A phenylalanine, its aromatic ring carried on a helix, is the landmark of a site that otherwise mixes leucines with acidic and polar side chains. The site belongs to a STAS/SEC14 domain-containing protein from Colwelliaceae, the target of a 73-residue minibinder. Nothing here rests on binding measurements, and every structure and outcome is a computed prediction.

Target sequence: MKFQMSFGVINLLSDHLAEVIIDEGVVMSLEMCEEYDEFLLNMFDRPFGLLINKLNNYSYTFEAKLHIASLEFLKVMAVVHYNSEAQAQTQSVLDQRRQDNWHLKQFCGLQLGREQALQWLETEMSNIHDQNQSANSLDYG

Starting binder sequence: MSKVEESVYRKLRLYRRQHPEMSDEEFERRFRDLSRRAYRIYDRVMRETGDEREALTEVYDFLRAELGMYPQP

Modelled complex:
């Protein structure tokens, strides 16, 4: 089910996965990131993953790079690139957020990367579910 | 409100959205504590580098770590 946002579209793929497509030329601001976070918090009350499908070229403000991916239930991200500009924008965000050690994987969209990304996300979400069942006894190393 | 206080407020508000049991009194207390600690970081980094972007980077890193607000498997 697709939902129109000020910055693009969020497509709910299942009760644990959403696809995000940002419009061409958008510069994601703090306000847009807050709209995005509020939507995800309203739609997901359990662990979820994101398919970040970079069909279009967009960027982030400095503050937006610092703000994004601050949701406790957001567990995994897959990024699909279709050109080197989109890949460079992804790297710019990863460099800013390197300390966070995101569970994120990048895929080349020109070689069935979207299908591979969906398959990877389903596997990782399944693993998180199994880990949560095992983690009823807390084990901190 | 300064950029540091605004950053703290934005993050703590998002935190409370995910932890609705937090009372108004607890929110105020944590806001004051986090703001004081964030200012110390901001001031230190500004003295060492003169670079506000680096200072805000460290403030945001502190807030995410202190509040546990980042993706974790």
């Amino acid at each position: 089910m697709k939902f129109q946002m000020s910055f693009g579209v969020i497509n709910l793929l299942s009760d644990h996965l959403a696809e995000v497509i940002i419009d061409e030329g958008v510069v994601m601001s703090l306000e847009m990131c807050e709209e995005y976070d509020e939507f995800l918090l309203n739609m997901f009350d359990r662990p979820f993953g994101l398919l970040i499908n970079k069909l279009n070229n967009y960027s982030y403000t400095f503050e937006a790079k610092l703000h994004i991916a601050s949701l406790e239930f957001l567990k995994v991200m897959a990024v699909v690139h279709y050109n080197s500009e989109a890949q460079a924008q992804t790297q710019s965000v990863l460099d800013q957020r390197r300390q966070d050690n995101w569970h994120l994987k990048q895929f080349c969209g020109l070689q069935l990367g979207r299908e591979q990304a969906l398959q990877w996300l389903e596997t990782e979400m399944s693993n998180i579910h199994d880990q949560n069942q095992s983690a009823n006894s807390l084990d901190y190393g | 409100m300064s950029k540091v206080e605004e950053s703290v407020y934005r993050k703590l508000r998002l935190y409370r959205r995910q932890h609705p049991e937090m009372s108004d009194e607890e929110f105020e207390r944590r806001f004051r504590d986090l703001s004081r600690r964030a200012y110390r970081i901001y001031d230190r980094v500004m003295r060492e580098t003169g670079d506000e972007r680096e200072a805000l980077t460290e403030v945001y890193d502190f807030l995410r770590a202190e509040l546990g607000m980042y993706p974790q498997p």

In the starting model, the binder's first helix lay against target residues from L30 to N42 and reached the target's H67 and its loop around S70. The binder's third helix met the target's landmark F62, along with L66, Q96, R97 and D100. The binder's tail added further contacts, with P71 nestled among the target's A69, L74, M77 and W102. Each candidate was built on the current lead, the best design so far, and its substitutions were kept only if it outranked that lead.

The first candidate carried R64->K in the binder's third helix. The arginine had hydrogen-bonded to the backbone of target L66, leaned on target R97 despite their shared charge, and formed a salt bridge with target D100. The predicted verdict was an impaired binder. Lysine preserved the salt bridge but gave up the backbone bond and the packing against R97. This suggested that the position needed arginine's broad, flat guanidinium group as well as its charge.

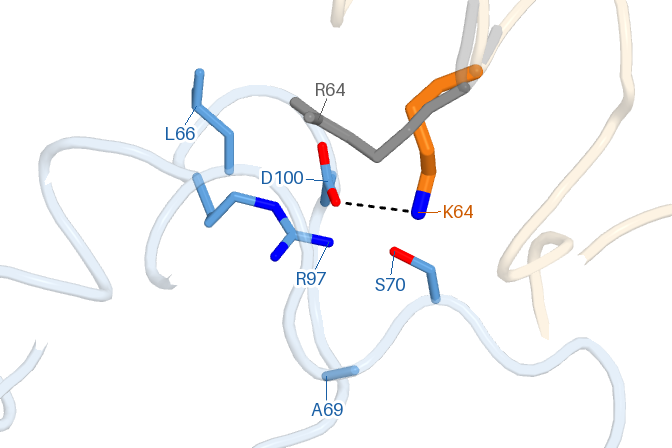
R64->K beside target L66, R97 and D100, with the old side chain in gray, the new one in orange and target residues in blue. Throughout, dashed lines are the polar contacts of just the one model drawn; a bond that most other predictions lack is treated as absent in the text.

The substitution D61->L replaced a third-helix aspartate that sat near another negative charge, the target's D100. Modelled affinity seemed about the same as the current lead's, so aspartate stayed. Leucine rested against target Q99, and binder Y60 gained hydrogen bonds to target R97 and D100. However, binder R64 lost its bond to the target backbone and some packing disappeared elsewhere, so gains and losses may have cancelled.

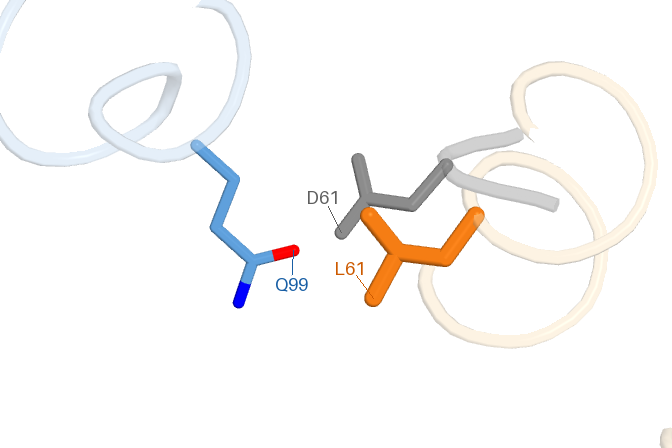
D61->L beside target Q99.

With R64->F, an aromatic ring replaced the binder arginine that engaged target L66, R97 and D100. This lowered predicted affinity sharply. The binder could no longer be placed reliably on the target, leaving no new contacts to interpret. Phenylalanine can supply neither a salt bridge nor arginine's hydrogen bonds, which was a plausible cause.

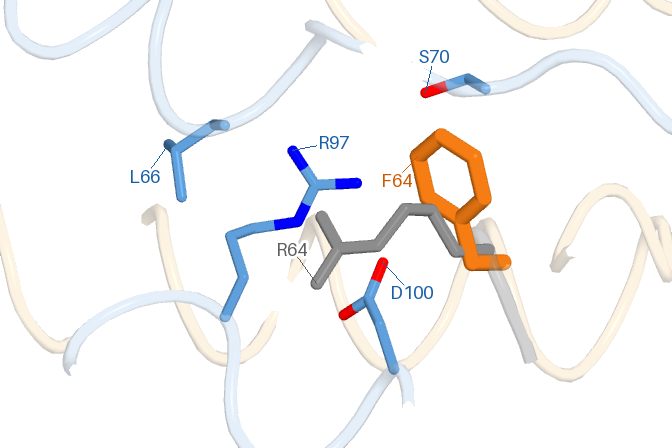
R64->F with target L66, S70, R97 and D100.

In the binder's first helix, R17->K changed a residue that formed a salt bridge with target E38, lay against L41 and hydrogen-bonded to N42. The prediction was a poorer binder than the current lead. Lysine still touched E38 and L41 but made neither polar interaction, and neighbouring binder Q18 lost part of its hold on the target loop. Arginine's longer reach and additional hydrogen-bond donors probably suited this spot better.

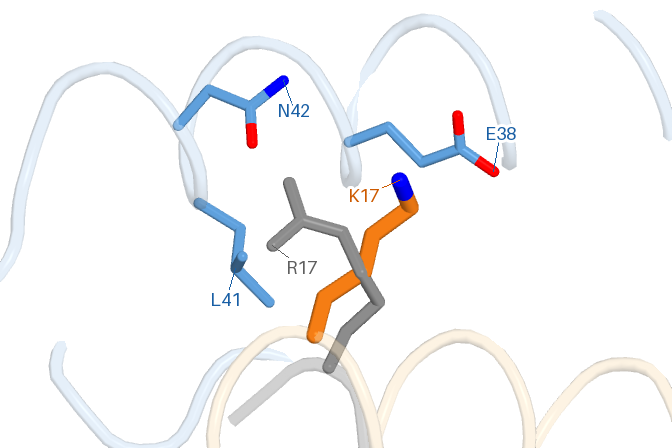
R17->K with target E38, L41 and N42.

Next door, Q18->K replaced a binder glutamine that sat against target L41 and L71 and hydrogen-bonded to the backbone of S70 and E72. This candidate was expected to bind far less tightly than the current lead. No dependable bound arrangement emerged. An amide can both donate and accept hydrogen bonds, whereas lysine only donates, and its charge may have been unwelcome beside the leucines.

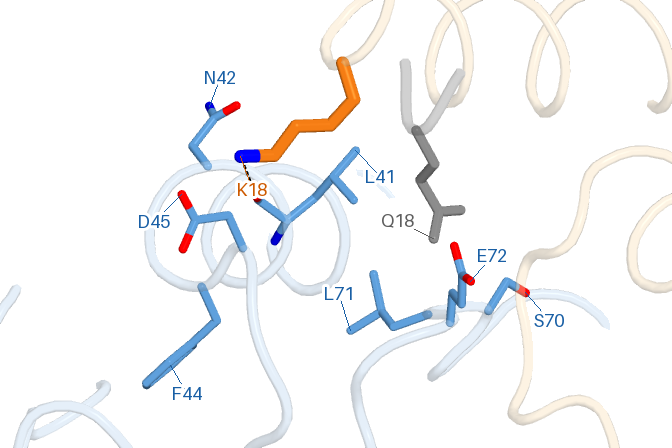
Q18->K with target residues including L41, S70, L71 and E72.

One candidate combined Y70->G and Q72->K in the binder's tail, where the tyrosine rested on target D100 and the glutamine's backbone hydrogen-bonded to target K75. The computed verdict was an equivalent binder, and neither substitution was kept. Both new residues merely grazed the target, while binder P71 picked up contact with target K75. The original side chains may have contributed little, although the pairing hid their separate effects.

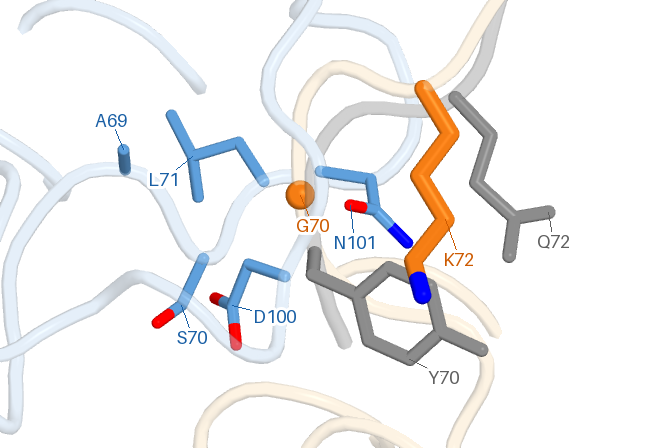
Y70->G and Q72->K with target A69, S70, L71, D100 and N101.

The substitution K11->E reversed a charge in the binder's first helix, where lysine had hydrogen-bonded to target S70 and the backbone of target H67. Predicted affinity appeared higher, and this candidate became the current lead. Glutamate formed its own hydrogen bond with H67, and binder R10 settled against that histidine too. A carboxylate is a good acceptor for a histidine ring's NH, which may explain the gain.

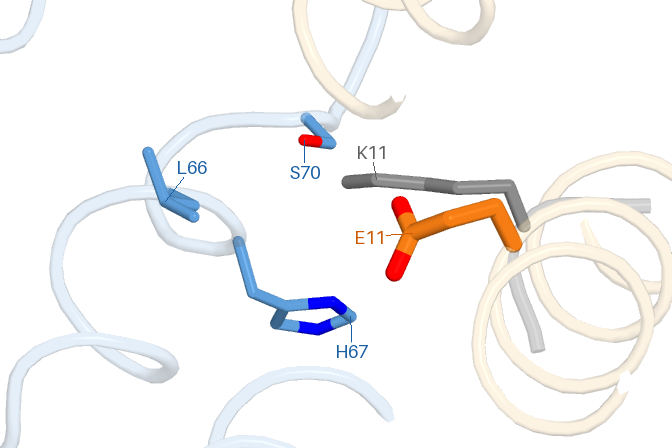
K11->E with target L66, H67 and S70.

At the same binder position, E11->L exchanged the glutamate bonded to target H67 for a hydrophobic residue of similar size. The effect was to reduce modelled affinity, so E11 remained. Leucine only brushed target H67 and S70, and binder R10 came away from the histidine. The position seemed to call for a hydrogen-bonding partner, which leucine could not be.

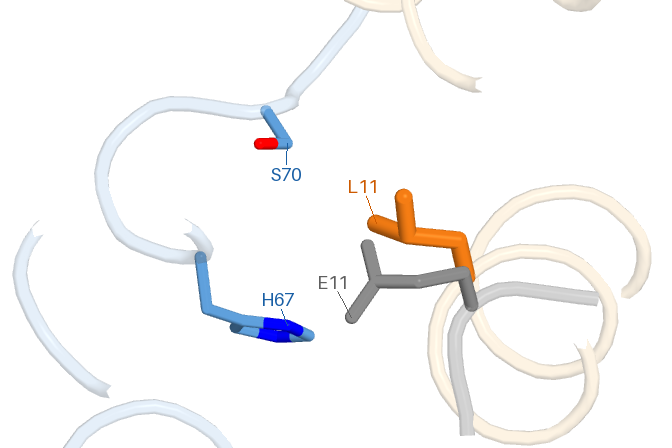
E11->L with target H67 and S70.

In the third helix, T57->I altered a binder threonine that touched target L66 and hydrogen-bonded to Q96. The candidate was predicted to be on par with the current lead and was set aside. Isoleucine lay against target F62 and Q96 instead. It shares threonine's branch at the beta carbon, next to the backbone, and its new packing may have offset the lost interactions.

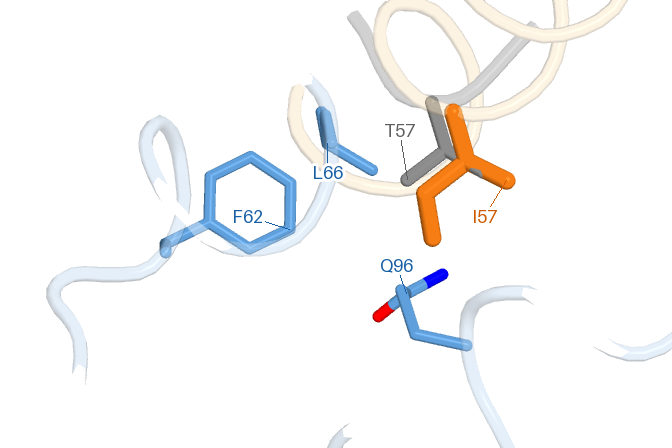
T57->I with target F62, L66 and Q96.

A turn further along, Y60->V shrank a binder side chain that rested on target L66. The variant was expected to bind less tightly than the current lead. Valine touched both L66 and H67 of the target, but binder T57 lost L66 and the first helix traded some contacts for others. The smaller residue may have changed how the helices sat, so that staying in contact was no replacement for the ring's broad surface.

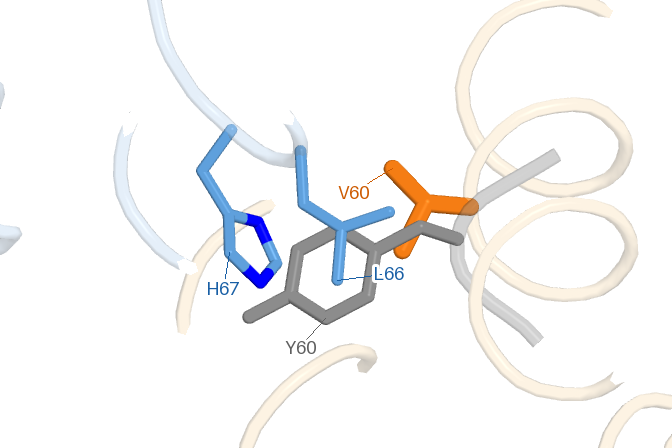
Y60->V with target L66 and H67.

The substitution D61->H revisited the binder aspartate that, in the current lead, only skimmed target Q99. The modelled verdict was a weakened binder. Histidine made fuller contact with Q99, much as leucine had done without penalty, so the contacts did not explain the decline.

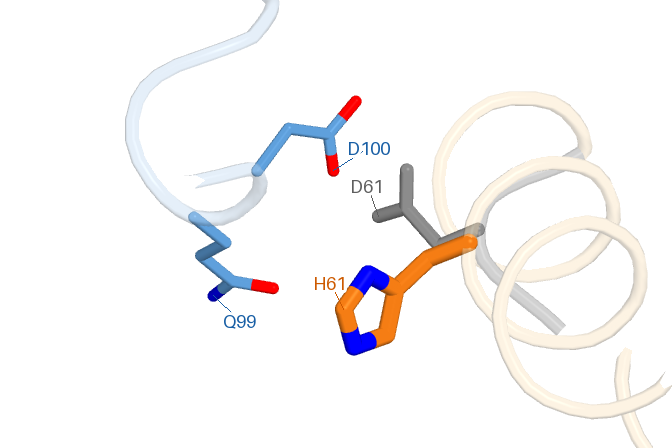
D61->H with target Q99 and D100.

Earlier in the third helix, R53->I replaced a binder arginine lying against the ring of target F62. Computed affinity seemed lower than the current lead's. Isoleucine also met F62, and the contacts offered no clear reason for the drop. A more hydrophobic residue was not automatically a better neighbour for an aromatic ring.

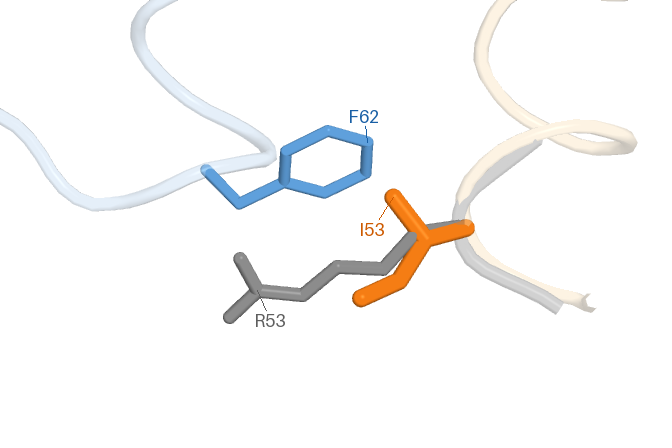
R53->I beside target F62.

With L14->F, the binder gained bulk at a first-helix position that sat against target D37 and S70. This cut predicted affinity by a large margin. The ring touched target D37 and H67, while binder R17 lost contact with target L41 and binder T57 with target L66. Losses on both helices suggested that the larger side chain disturbed the seating of the whole binder.

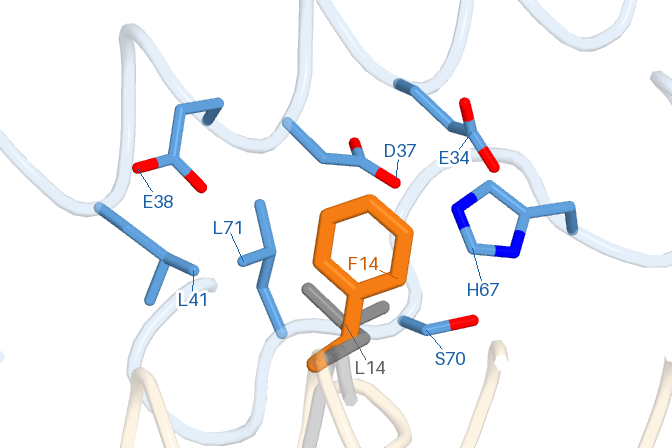
L14->F with target residues including D37, L41, H67 and S70.

Another candidate paired R16->Q in the first helix with L56->I in the third. Binder R16 had no lasting contact with the target, while L56 leaned on target F62. The pair was predicted to give a better binder, and it joined E11 in the current lead. Q16 stayed clear of the target and I56 still met F62. Elsewhere, binder K3 gained a salt bridge with target E63, and binder T57 lost its hydrogen bond to target Q96. A subtly different fit may have helped, but neither substitution could be credited alone.

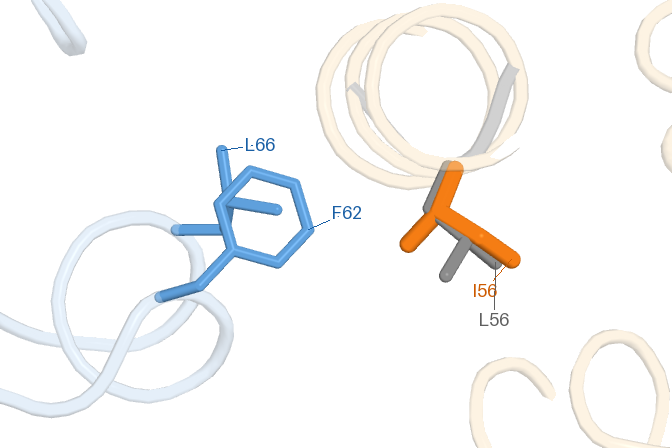
L56->I with target F62 and L66.

The substitution R53->E reversed the charge of the binder arginine beside target F62. The variant was expected to bind about as well as the current lead, which kept its arginine. Glutamate maintained the contact with F62, so positive charge appeared unnecessary. Given the isoleucine result, the position may have preferred a flexible side chain with a polar tip.

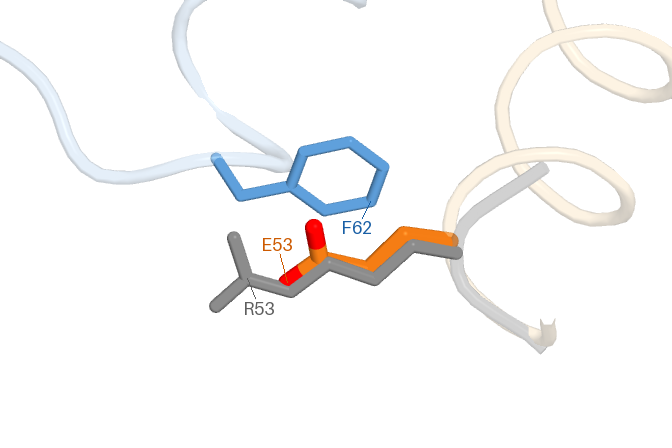
R53->E beside target F62.

In the candidate carrying Y60->L, leucine replaced the binder tyrosine that now lay across target L66 and H67. The predicted verdict was a severely impaired binder. Leucine reached only L66. Despite some new contacts elsewhere, binder L14 parted from target D37, binder I56 from target F62, and binder K3 from target E63. As with valine, an aliphatic side chain seemed unable to support the interface as the tyrosine had.

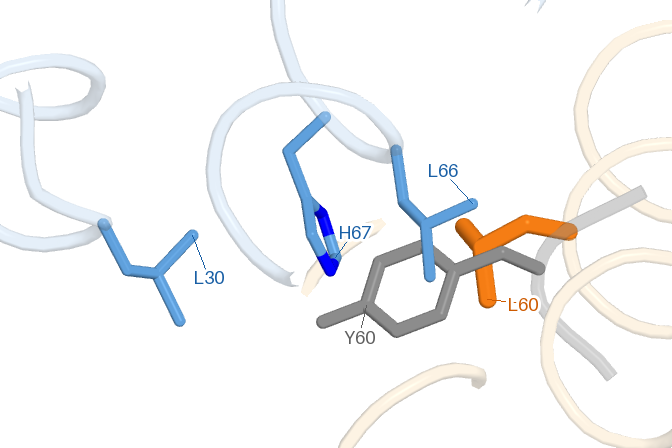
Y60->L with target L30, L66 and H67.

The first-helix substitutions R10->E and L14->F came together. Binder R10 had touched target L30 and H67 and formed a salt bridge with E34, while binder L14 met target D37 and S70. Modelled affinity appeared lower than the current lead's. F14 spread across target D37, L41, H67, S70 and L71, but E10 made no stable contact, perhaps repelled by E34, and binder Y60 lost H67. Phenylalanine alone had fared badly in an earlier lead, so the charge reversal could not be assigned all the blame.

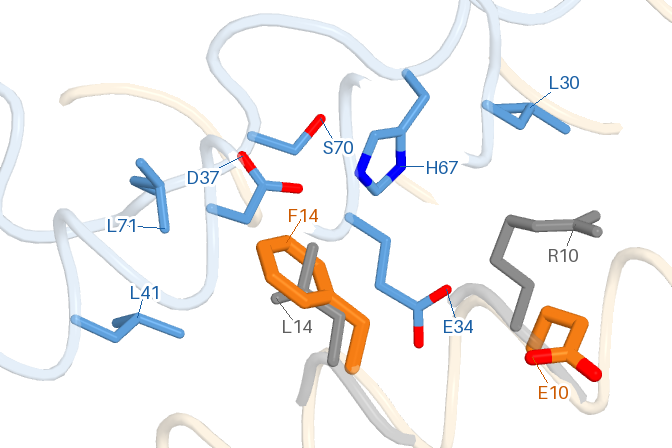
R10->E and L14->F with target residues including L30, E34, D37 and H67.

The substitution T57->L changed the third-helix threonine that rested against target L66. It brought computed affinity down. Leucine made only glancing contact with target F62, L66 and Q96, while binder D61 lost target Q99 and binder Q72 lost its bond to target K75. Since isoleucine had been tolerated earlier, branching near the backbone may have mattered more here than polarity.

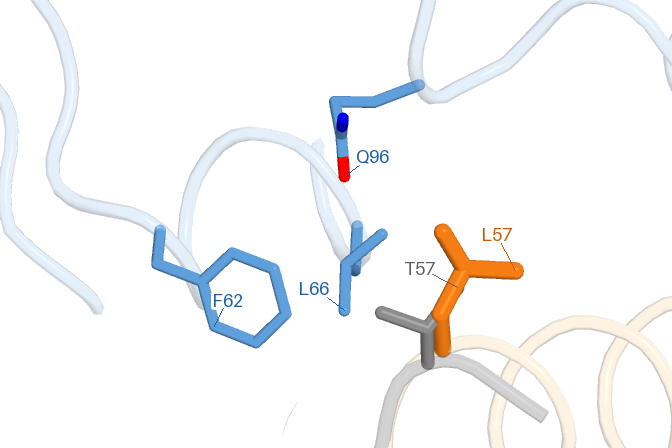
T57->L with target F62, L66 and Q96.

With E54->Q, the binder's third helix lost a negative charge at a position that had no persistent target contact. The prediction was a better binder than the current lead, and the substitution was kept. Glutamine did not engage the target either, and the salt bridge between binder K3 and target E63 disappeared, so the contacts did not explain the gain. Weaker long-range repulsion from an acidic target was one possibility.

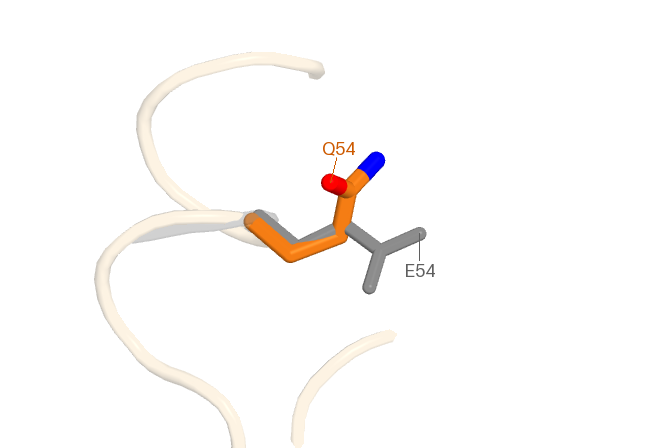
E54->Q, with no target residue near enough to be drawn.

The best design overall carried K11->E, R16->Q, E54->Q and L56->I. It was predicted to bind far better than the starting design, with a confidently modelled interface.

Final binder sequence: MSKVEESVYRELRLYQRQHPEMSDEEFERRFRDLSRRAYRIYDRVMRETGDERQAITEVYDFLRAELGMYPQP

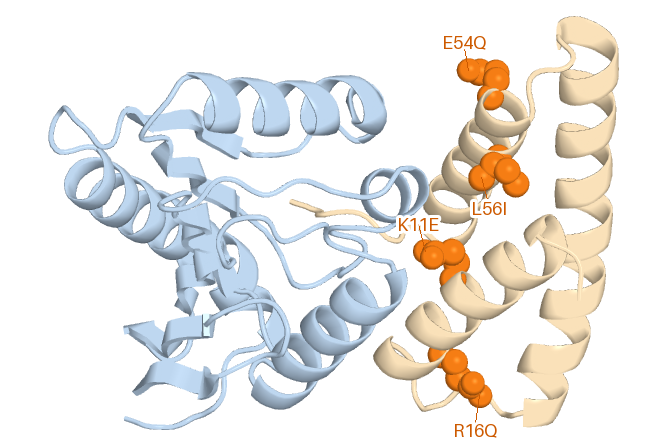
The whole final complex, with the target in pale blue, the binder in pale orange and side chains that differ from the start as orange spheres.

On the binder's first helix, the predictions favored specific polar partners: glutamate at 11 for target H67, arginine at 17 for target E38 and N42, and glutamine at 18 for the backbone of the target loop. They preferred leucine to phenylalanine at 14. Arginine at 10 complemented target E34, although it was never changed alone.

On the third helix, they favored tyrosine at 60 over target L66 and H67, arginine at 64 linking the target's L66 backbone and D100, and a beta-branched residue at 57. Against target F62, arginine or glutamate served at binder position 53, alongside isoleucine at 56, which was favored together with glutamine at 16. Glutamine also outranked glutamate at 54, away from direct contact. In the tail, P71 remained in its hydrophobic niche, while positions 70 and 72 tolerated a joint change. The predictions argued against lysine at binder positions 17, 18 or 64, phenylalanine at 14 or 64, valine or leucine at 60, leucine at 11 or 57, isoleucine at 53 and histidine at 61. Overall, they favored matching side-chain shape and hydrogen bonding over simply preserving charge or adding hydrophobic bulk.